Mutational analysis of a nanobody designed against an EfeO-type cupredoxin-like protein

The target is a bacterial protein containing an EfeO-type cupredoxin-like domain, and the sequence used may represent only one domain of it.

Target sequence: MFKLLVPLLFIALQAHAADNEIQLVIRDHRFSPAEVRVPAGQKIKLQIHNQDATPEEFESHELNREKVIPGGAKATIYIGPLKAGRYPFFGEFNEKTARGVVIAE

The site combines a stretch of β-strand surface with neighbouring loops, and it presents both nonpolar and charged side chains. The binder is a 119-residue nanobody that meets it mainly through the second and third complementarity-determining regions (CDR2 and CDR3).

Starting nanobody sequence: QWQLVESGGGLVQAGGSLRLSCTASGFTFSEVDFGWYRQTAGNEREWVAFIWKDGEALYADSVKGRFTISRDNAKNTVYLQMNSLKPEDTAVYYCAALEIPNKKFREYWGQGTPVTVSS

Predicted complex (target, then binder):
């Protein structure tokens, strides 16, 4: 009985810490992953690597962000703390394909 | 209409420094993002540094720690401070502006300023 309690607490702490740092990739004019889950009430670090040769944008009215990311660039963009909810984002240069959503829960 | 004019290029010995300037006109400078690119003969242009309208900057790995991009909105000017220059930094350096003004995508390029780093 005593051995189970220590491993479960350690796992929970690691999972929580990992959720506030998110990797996004832009390739073929698309964000990957398109659905990003983050903890509500925390500042979130988005690390965005534009693997296309052309510029793209991380744009969201709901997140109050509008950032151009040059082709080949790696950018760090902070968002939140967010209330629980859905926060759509898109790339203005390729609105039809470069889309996604941040889900704060 | 955009006009971008680069200056400050020249010949410098390895280990030396140069400061490039890019003066922009024809837009609201504070609402535009800017970048520095470079090109050697026979090769494609290479992104070097980028600065958002809010003043935050990005750098290519090859120049991080040696180059600093900055902007002065009062003078409509973007700077590239280049320190610890190496012969492989030899290129024509271009200023670029990126924005989306009711159109899809718009790039403006300066004419370039040559930089030569001798060993």
């Amino acid at each position: 009985m005593f051995k189970l309690l220590v491993p479960l607490l350690f796992i929970a702490l690691q999972a929580h810490a990992a959720d506030n740092e998110i990797q996004l990739v832009i390739r073929d004019h698309r964000f990957s992953p398109a659905e990003v889950r983050v903890p509500a009430g925390q500042k979130i670090k988005l690390q965005i690597h534009n693997q296309d040769a052309t510029p793209e944008e991380f744009e969201s009215h709901e997140l109050n962000r509008e950032k151009v990311i040059p082709g080949g660039a790696k950018a760090t963009i902070y968002i939140g703390p967010l209330k629980a909810g859905r926060y759509p984002f898109f790339g203005e240069f390729n609105e039809k394909t470069a889309r996604g959503v941040v889900i704060a829960e | 209409q955009w006009q971008l004019v680069e200056s400050g290029g020249g010949l410098v010995q390895a280990g030396g420094s140069l400061r490039l300037s890019c003066t922009a006109s024809g837009f609201t400078f504070s609402e535009v993002d800017f970048g520095w690119y470079r090109q050697t003969a026979g090769n494609e242009r290479e992104w070097v540094a980028f600065i958002w309208k809010d003043g935050e900057a990005l750098y290519a790995d090859s120049v991080k720690g040696r180059f600093t991009i900055s902007r002065d909105n009062a003078k409509n000017t973007v700077y590239l401070q280049m320190n610890s220059l190496k012969p492989e930094d030899t290129a024509v350096y271009y200023c670029a502006a990126l924005e989306i003004p009711n159109k899809k995508f718009r790039e403006y390029w300066g004419q370039g300023t040559p930089v030569t780093v001798s060993s």

Residues are numbered sequentially along each chain, not by an antibody scheme. Initially, CDR2 faces target Lys67, Val68, Pro70 and Ala75, while CDR3 covers target Pro55 and Phe93. All structures here are computed models, and all effects on binding are predicted from them rather than measured. Each mutant is made from and compared with the current lead, meaning the best design so far, beginning with the starting nanobody.

Mutant 1. Glu56Trp replaces a CDR2 glutamate that forms a salt bridge with target Lys67. With this mutation, predicted binding suffers greatly. The mutant cannot be placed reliably on the target, so its contacts are unknown. A plausible cause is that the large indole ring is hard to accommodate beside the lysine, which may matter more than the loss of charge.

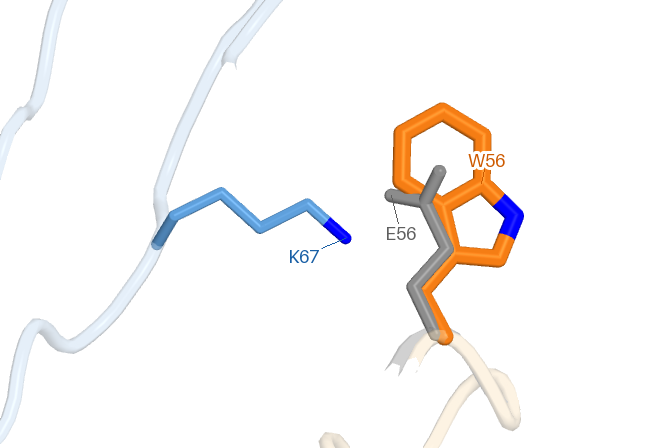
Glu56Trp near target Lys67, with the old side chain in gray, the new one in orange and target residues in blue, as in all close-ups. These views use one predicted model apiece and draw its polar contacts as dashes; a bond that most other predictions lack is treated as absent in the text.

Mutant 2. Asp54Tyr changes the other CDR2 acid paired with target Lys67. Against the current lead, it is predicted to make a poorer binder. The salt bridge disappears, and the tyrosine finds no lasting contact in exchange. A bulky aromatic residue probably suits this loop position less well than a small polar one.

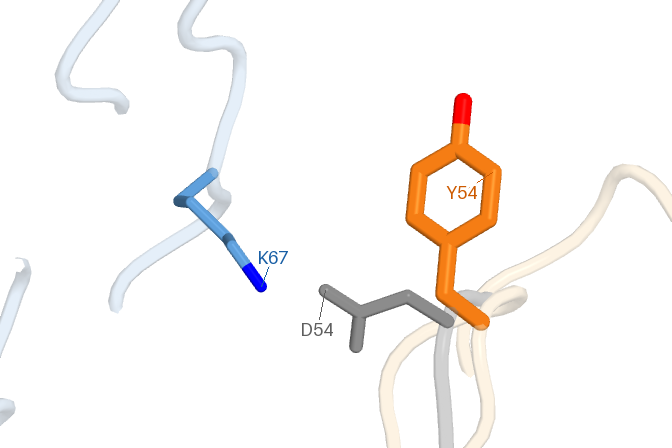
Asp54Tyr, shown with target Lys67.

Mutant 3. Trp52Ile alters a CDR2 residue that rests against target Lys67 and Ala75 and hydrogen-bonds to the backbone of target Val68. Its computed effect is to reduce binding sharply. No dependable bound arrangement emerges. Isoleucine has neither a flat ring nor a side-chain hydrogen-bond donor, so it probably cannot reproduce either role of the tryptophan.

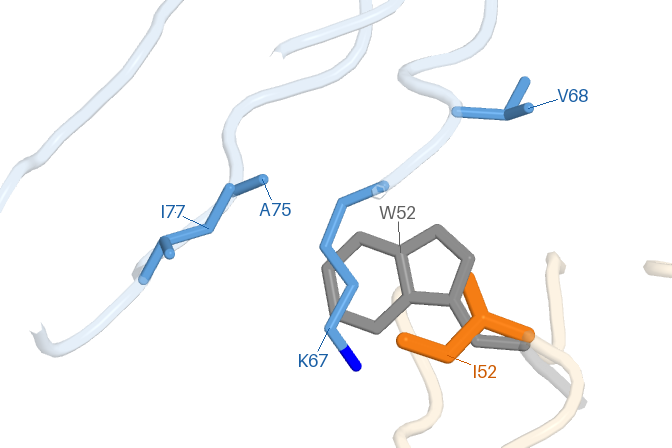
Trp52Ile laid onto the earlier design's pose, with target Lys67, Val68, Ala75 and Ile77.

Mutant 4. Asp54Glu and Glu56Asp exchange the two CDR2 acids, each of which forms a salt bridge with target Lys67. For the binder carrying both, predicted association is on par with the current lead, which is retained. Glu54 still pairs with the lysine, whereas the shorter Asp56 makes no consistent contact. The exact arrangement of charge around this lysine appears to be flexible.

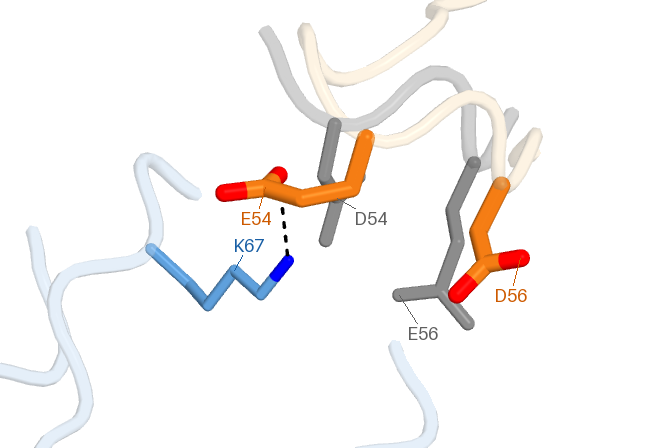
Asp54Glu and Glu56Asp, shown with target Lys67.

Mutant 5. Asp33Leu changes a CDR1 residue that only grazes target Val68, and Phe105Arg changes a CDR3 residue lying against target Pro55 and Phe93. With this pair, predicted binding suffers severely. The complex is too uncertain for contacts to be assigned. Putting a charged group in place of a phenyl ring on a nonpolar patch is a likely cause, but the effects of the two mutations cannot be separated.

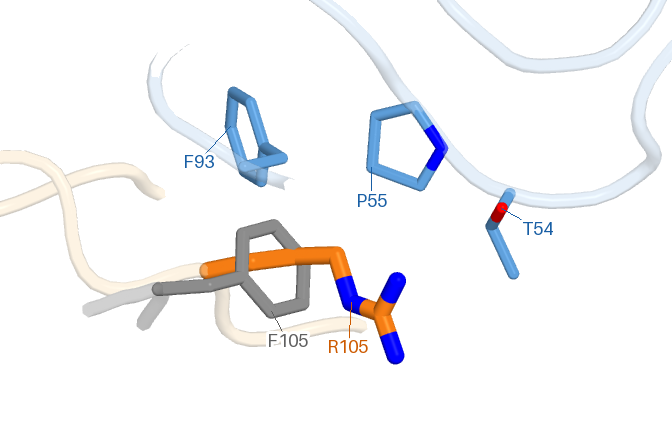
Phe105Arg, shown with target Thr54, Pro55 and Phe93.

Mutant 6. Trp52Leu replaces the CDR2 tryptophan that contacts target Lys67, Ala75 and the Val68 backbone. Relative to the current lead, it is predicted to give a far poorer binder. As with isoleucine, no binding orientation is well supported. Two differently branched aliphatic residues thus behave alike, suggesting that hydrophobicity alone is insufficient here.

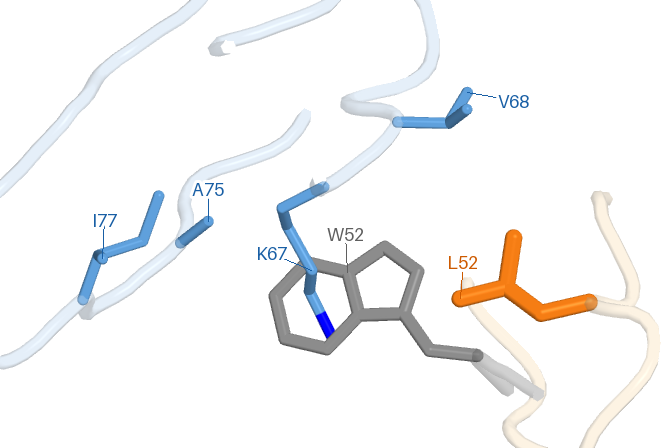
Trp52Leu, shown with target Lys67, Val68, Ala75 and Ile77.

Mutant 7. Pro101Lys changes a CDR3 residue that has no persistent contact with the target. Its computed effect is to strengthen binding, and the mutant becomes the current lead. Lys101 does not engage the target either, but binder Leu98 and Ile100 now reach target Val68, and binder Phe105 reaches target Thr54. Framework Trp47 loses its contact with target Pro70. Removing the backbone constraint of proline may let CDR3 settle more closely onto the site.

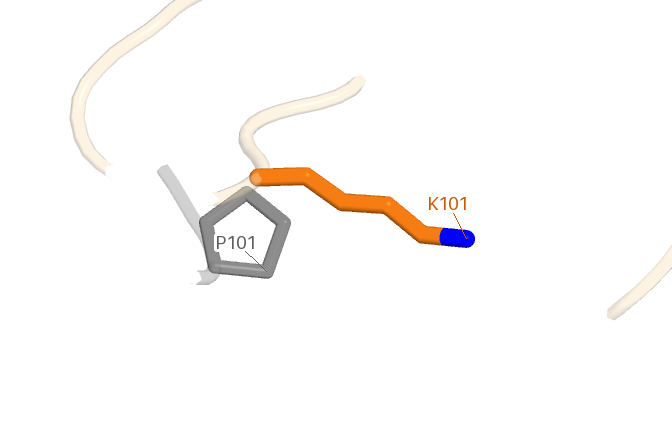
Pro101Lys, with no target residue near enough to be drawn.

Mutant 8. Phe50Tyr adds a hydroxyl to a CDR2 ring lying on target Val68 and Pro70, while Lys103Tyr replaces a CDR3 lysine that contacts target Glu92 and forms a salt bridge with target Glu95. For this mutant, predicted association is disfavored relative to the current lead. Both tyrosines keep the earlier packing, but the salt bridge is gone. Binder Ile100 also leaves target Val68, and binder Glu107 leaves target Pro55. Either the hydroxyl in a nonpolar setting or the bulkier ring in CDR3 could be responsible.

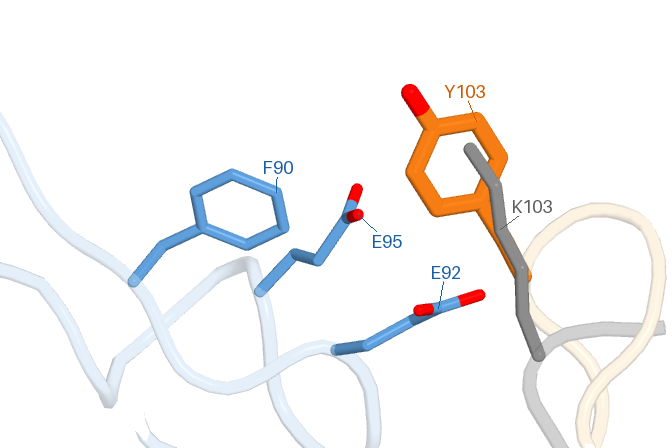
Lys103Tyr, shown with target Phe90, Glu92 and Glu95.

Mutant 9. Asp54Glu lengthens a CDR2 acid paired with target Lys67, and Leu58Arg replaces a CDR2 leucine resting on target Ala75. With these mutations, predicted binding suffers greatly. The nanobody adopts no well-defined position on the target. Asp54Glu is tolerated in mutant 4, so suspicion falls on the long, charged arginine at a small nonpolar contact, although no mutant tests it alone.

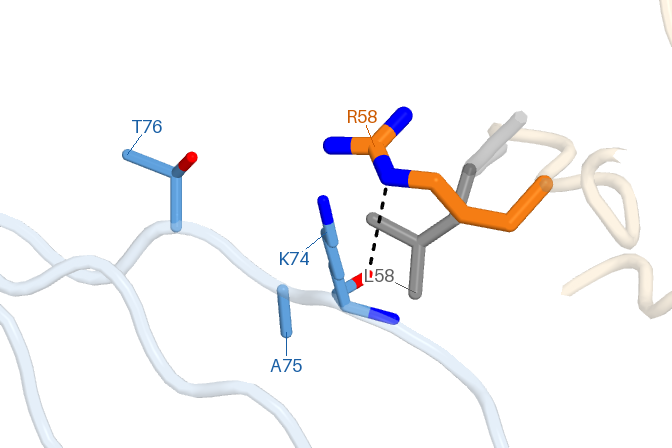
Leu58Arg, shown with target Lys74, Ala75 and Thr76.

Mutant 10. Lys103His replaces the CDR3 lysine that lies along target Glu92 and pairs with target Glu95. It is predicted to leave the binder essentially unchanged, and the current lead is kept. His103 stays against Glu92 and hydrogen-bonds to both glutamates, with a backbone hydrogen bond to Glu92 as well. Binder Trp47 regains target Pro70, while binder Ile100 and Glu107 lose target Val68 and Pro55, respectively. Hydrogen bonding seems able to stand in for the salt bridge.

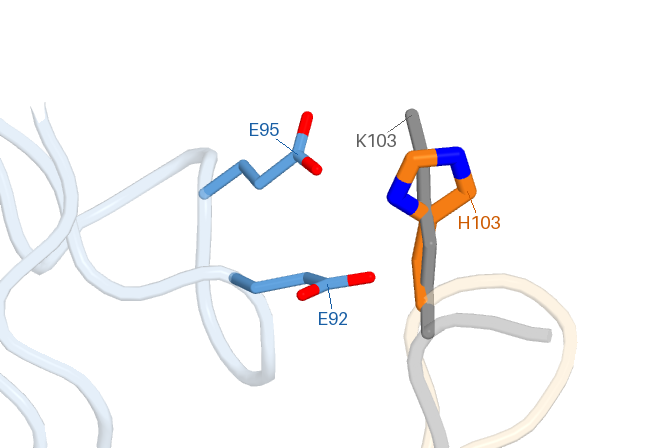
Lys103His, shown with target Glu92 and Glu95.

Mutant 11. Asp33Ile puts a branched nonpolar residue at the CDR1 position that lightly brushes target Val68. Its computed effect is to reduce binding. Ile33 sits against Val68 and binder Trp52 gains target Pro70, but binder Phe50 and Leu98 lose Val68, and binder Asp54 no longer pairs with target Lys67. The β-branched side chain may make its contact at the expense of its neighbours' fit.

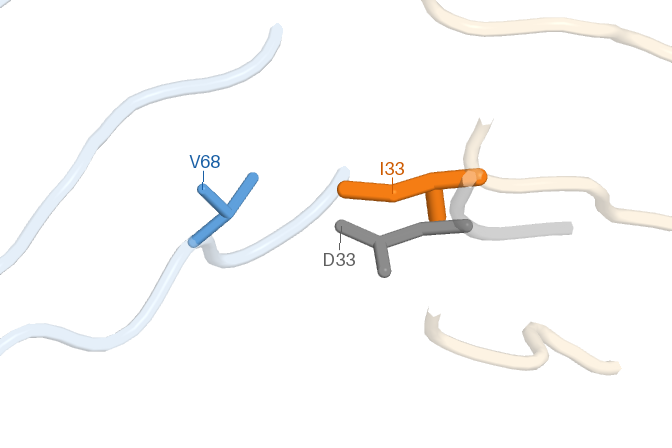
Asp33Ile, shown with target Val68.

Mutant 12. Trp52Tyr changes the CDR2 ring that, in the current lead, lies against target Lys67 and Val68 and hydrogen-bonds to the Val68 backbone. For the binder carrying it, predicted association is strongly favored, and it becomes the current lead, with Lys101 retained. Tyr52 preserves both the packing and the hydrogen bond. Binder Phe50 and Leu98 lose target Val68, and binder Asp54 loses its salt bridge, so the contacts alone do not explain the gain. The smaller ring may fit the strand better while still supplying a donor.

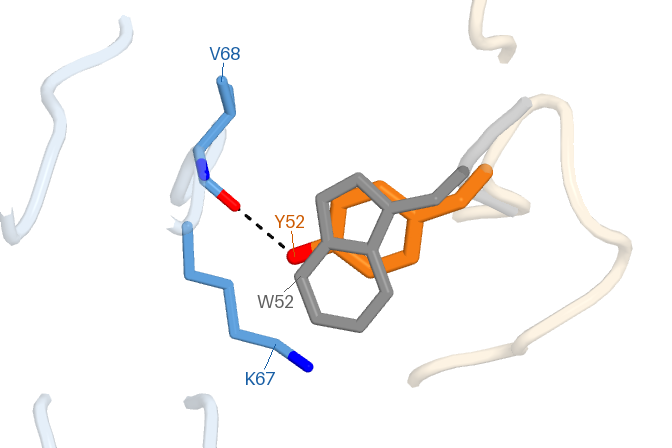
Trp52Tyr, shown with target Lys67 and Val68.

Mutant 13. Lys104Tyr alters a CDR3 residue in marginal contact with target Phe93. Predicted binding is essentially unaffected, and the mutation is not carried forward. The tyrosine likewise only skims Phe93, suggesting that this position is too peripheral for a ring to add useful packing.

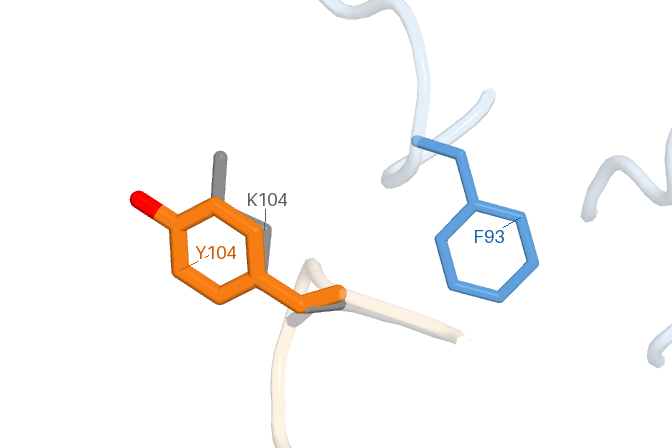
Lys104Tyr, shown with target Phe93.

Mutant 14. Tyr52Asn replaces the CDR2 tyrosine that covers target Lys67 and Val68 and hydrogen-bonds to the Val68 backbone. Against the current lead, it is predicted to make a much poorer binder. No trustworthy model of the complex results. Asparagine can donate a hydrogen bond but lacks the reach and surface of a ring. Together with the aliphatic substitutions, this suggests a need for an aromatic side chain, probably one bearing a donor.

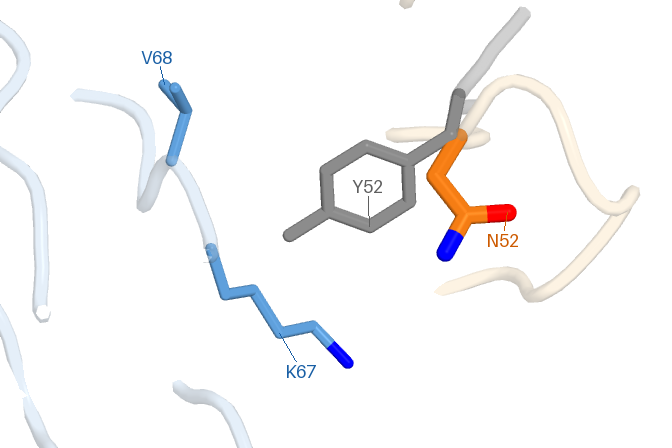
Tyr52Asn, shown with target Lys67 and Val68.

Mutant 15. Glu56Ser replaces the CDR2 acid that still forms a salt bridge with target Lys67. Its computed effect is to leave binding about as it was, and the current lead stands. Ser56 makes no sustained contact with the target. The salt bridge therefore seems to contribute little, which supports bulk as the problem with tryptophan at this position.

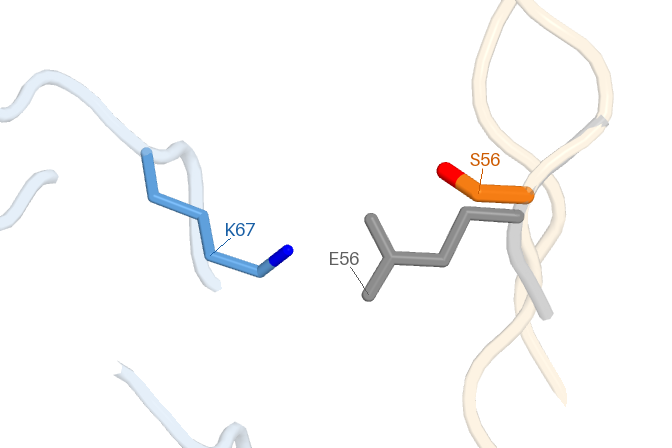
Glu56Ser, shown with target Lys67.

Mutant 16. Ile100Tyr changes a CDR3 residue in nonpolar contact with target Val68 and Phe93. For this mutant, predicted association is strongly disfavored relative to the current lead. Tyr100 gives up that packing and instead hydrogen-bonds to target Glu92. Binder Lys103 loses its contact with Glu92, and binder Phe105 loses target Thr54. The larger ring probably does not fit where isoleucine sits, and the new hydrogen bond appears to be poor compensation.

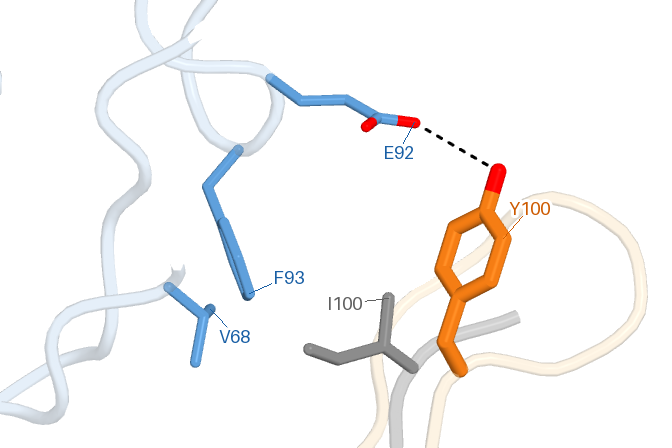
Ile100Tyr, shown with target Val68, Glu92 and Phe93.

Mutant 17. Lys104Phe places a nonpolar ring at the CDR3 position that just reaches target Phe93. Predicted binding is largely unaffected, and the current lead keeps its lysine. Phe104 makes only a glancing contact, as tyrosine does, which again suggests that this side chain lies outside the core of the interface.

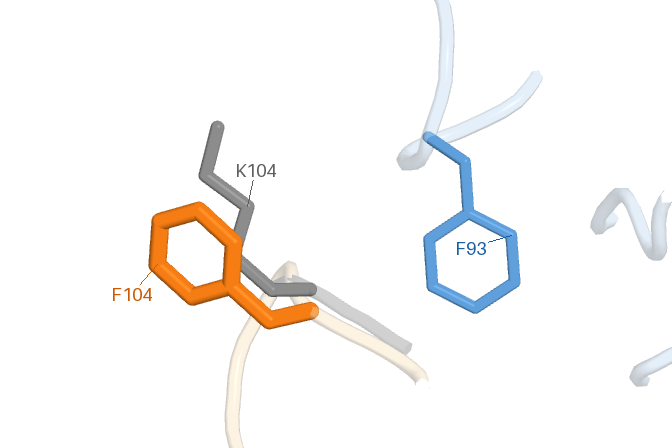
Lys104Phe, shown with target Phe93.

Mutant 18. Leu98Val shortens a CDR3 side chain that rests on target Pro55. Compared with the current lead, the result is predicted to be a far poorer binder. Val98 scarcely reaches the proline. Although the chemistry is conserved, the length of leucine appears necessary to close this contact, and branching nearer the backbone may also disturb the loop.

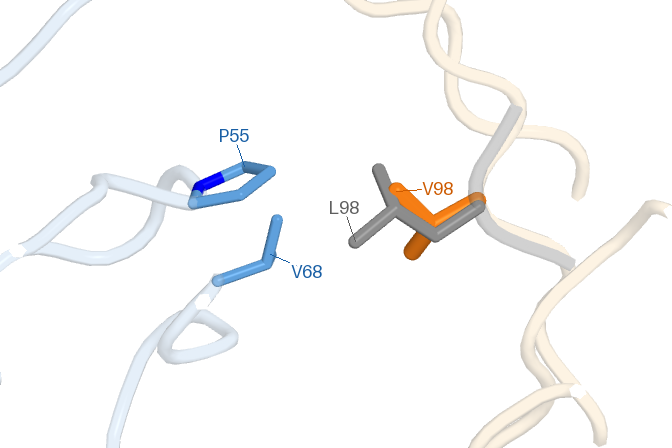
Leu98Val, shown with target Pro55 and Val68.

Mutant 19. Val32Leu and Asp33Tyr change adjacent CDR1 residues, neither of which contacts the target consistently in the current lead. Their joint computed effect is to strengthen binding, and the mutant becomes the current lead. Tyr33 lies against target Val68, without the losses elsewhere that accompany isoleucine, while Leu32 makes no stable contact. The ring plausibly extends the packing around Val68, but an indirect contribution from Leu32 cannot be excluded.

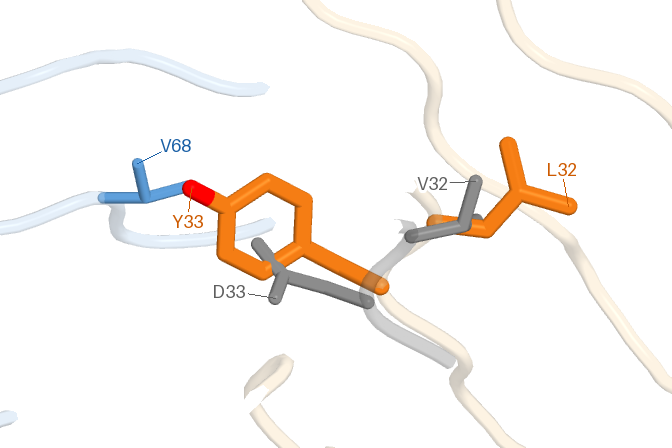
Asp33Tyr and Val32Leu, shown with target Val68.

The best design overall is mutant 19, which carries Val32Leu, Asp33Tyr, Trp52Tyr and Pro101Lys. It is predicted to bind far better than the starting nanobody, and its interface is modelled with confidence.

Final nanobody sequence: QWQLVESGGGLVQAGGSLRLSCTASGFTFSELYFGWYRQTAGNEREWVAFIYKDGEALYADSVKGRFTISRDNAKNTVYLQMNSLKPEDTAVYYCAALEIKNKKFREYWGQGTPVTVSS

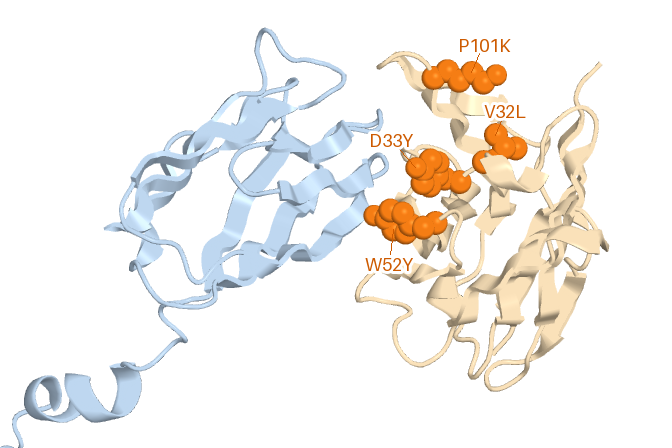
The whole final complex, with the target in pale blue, the binder in pale orange and the side chains that differ from the start as orange spheres.

Along the target strand bearing Lys67 and Val68, the predictions favor an aromatic residue at binder position 52 that also hydrogen-bonds to the backbone, with tyrosine well ahead of tryptophan. They also favor binder Tyr33 against target Val68, at least together with Leu32. Nearby, binder Phe50 covers target Pro70, binder Trp47 covers target Gly72 and Ala73, and binder Leu58 covers target Ala75. In the final model, framework Tyr37 hydrogen-bonds to the backbone of target Gly71 and framework Asp61 pairs with target Lys74, although no mutant tests the framework contacts.

On the patch formed by target Pro55, Val68 and Phe93, the predictions favor closely fitted nonpolar residues in CDR3: leucine at 98, isoleucine at 100 and probably phenylalanine at 105. Lysine is preferred to proline at 101, apparently for its effect on the loop. Salt bridges from binder positions 54, 56 and 103 seem dispensable or replaceable, and position 104 accepts lysine or an aromatic ring about equally.

The changes predicted to be worth avoiding in the binder are aliphatic or small polar residues at 52, bulky rings at 54, 56 or 100, a shorter side chain at 98 and isoleucine at 33. Arginine at the nonpolar contacts made by positions 58 and 105 is also suspect, although that evidence comes only from paired mutations.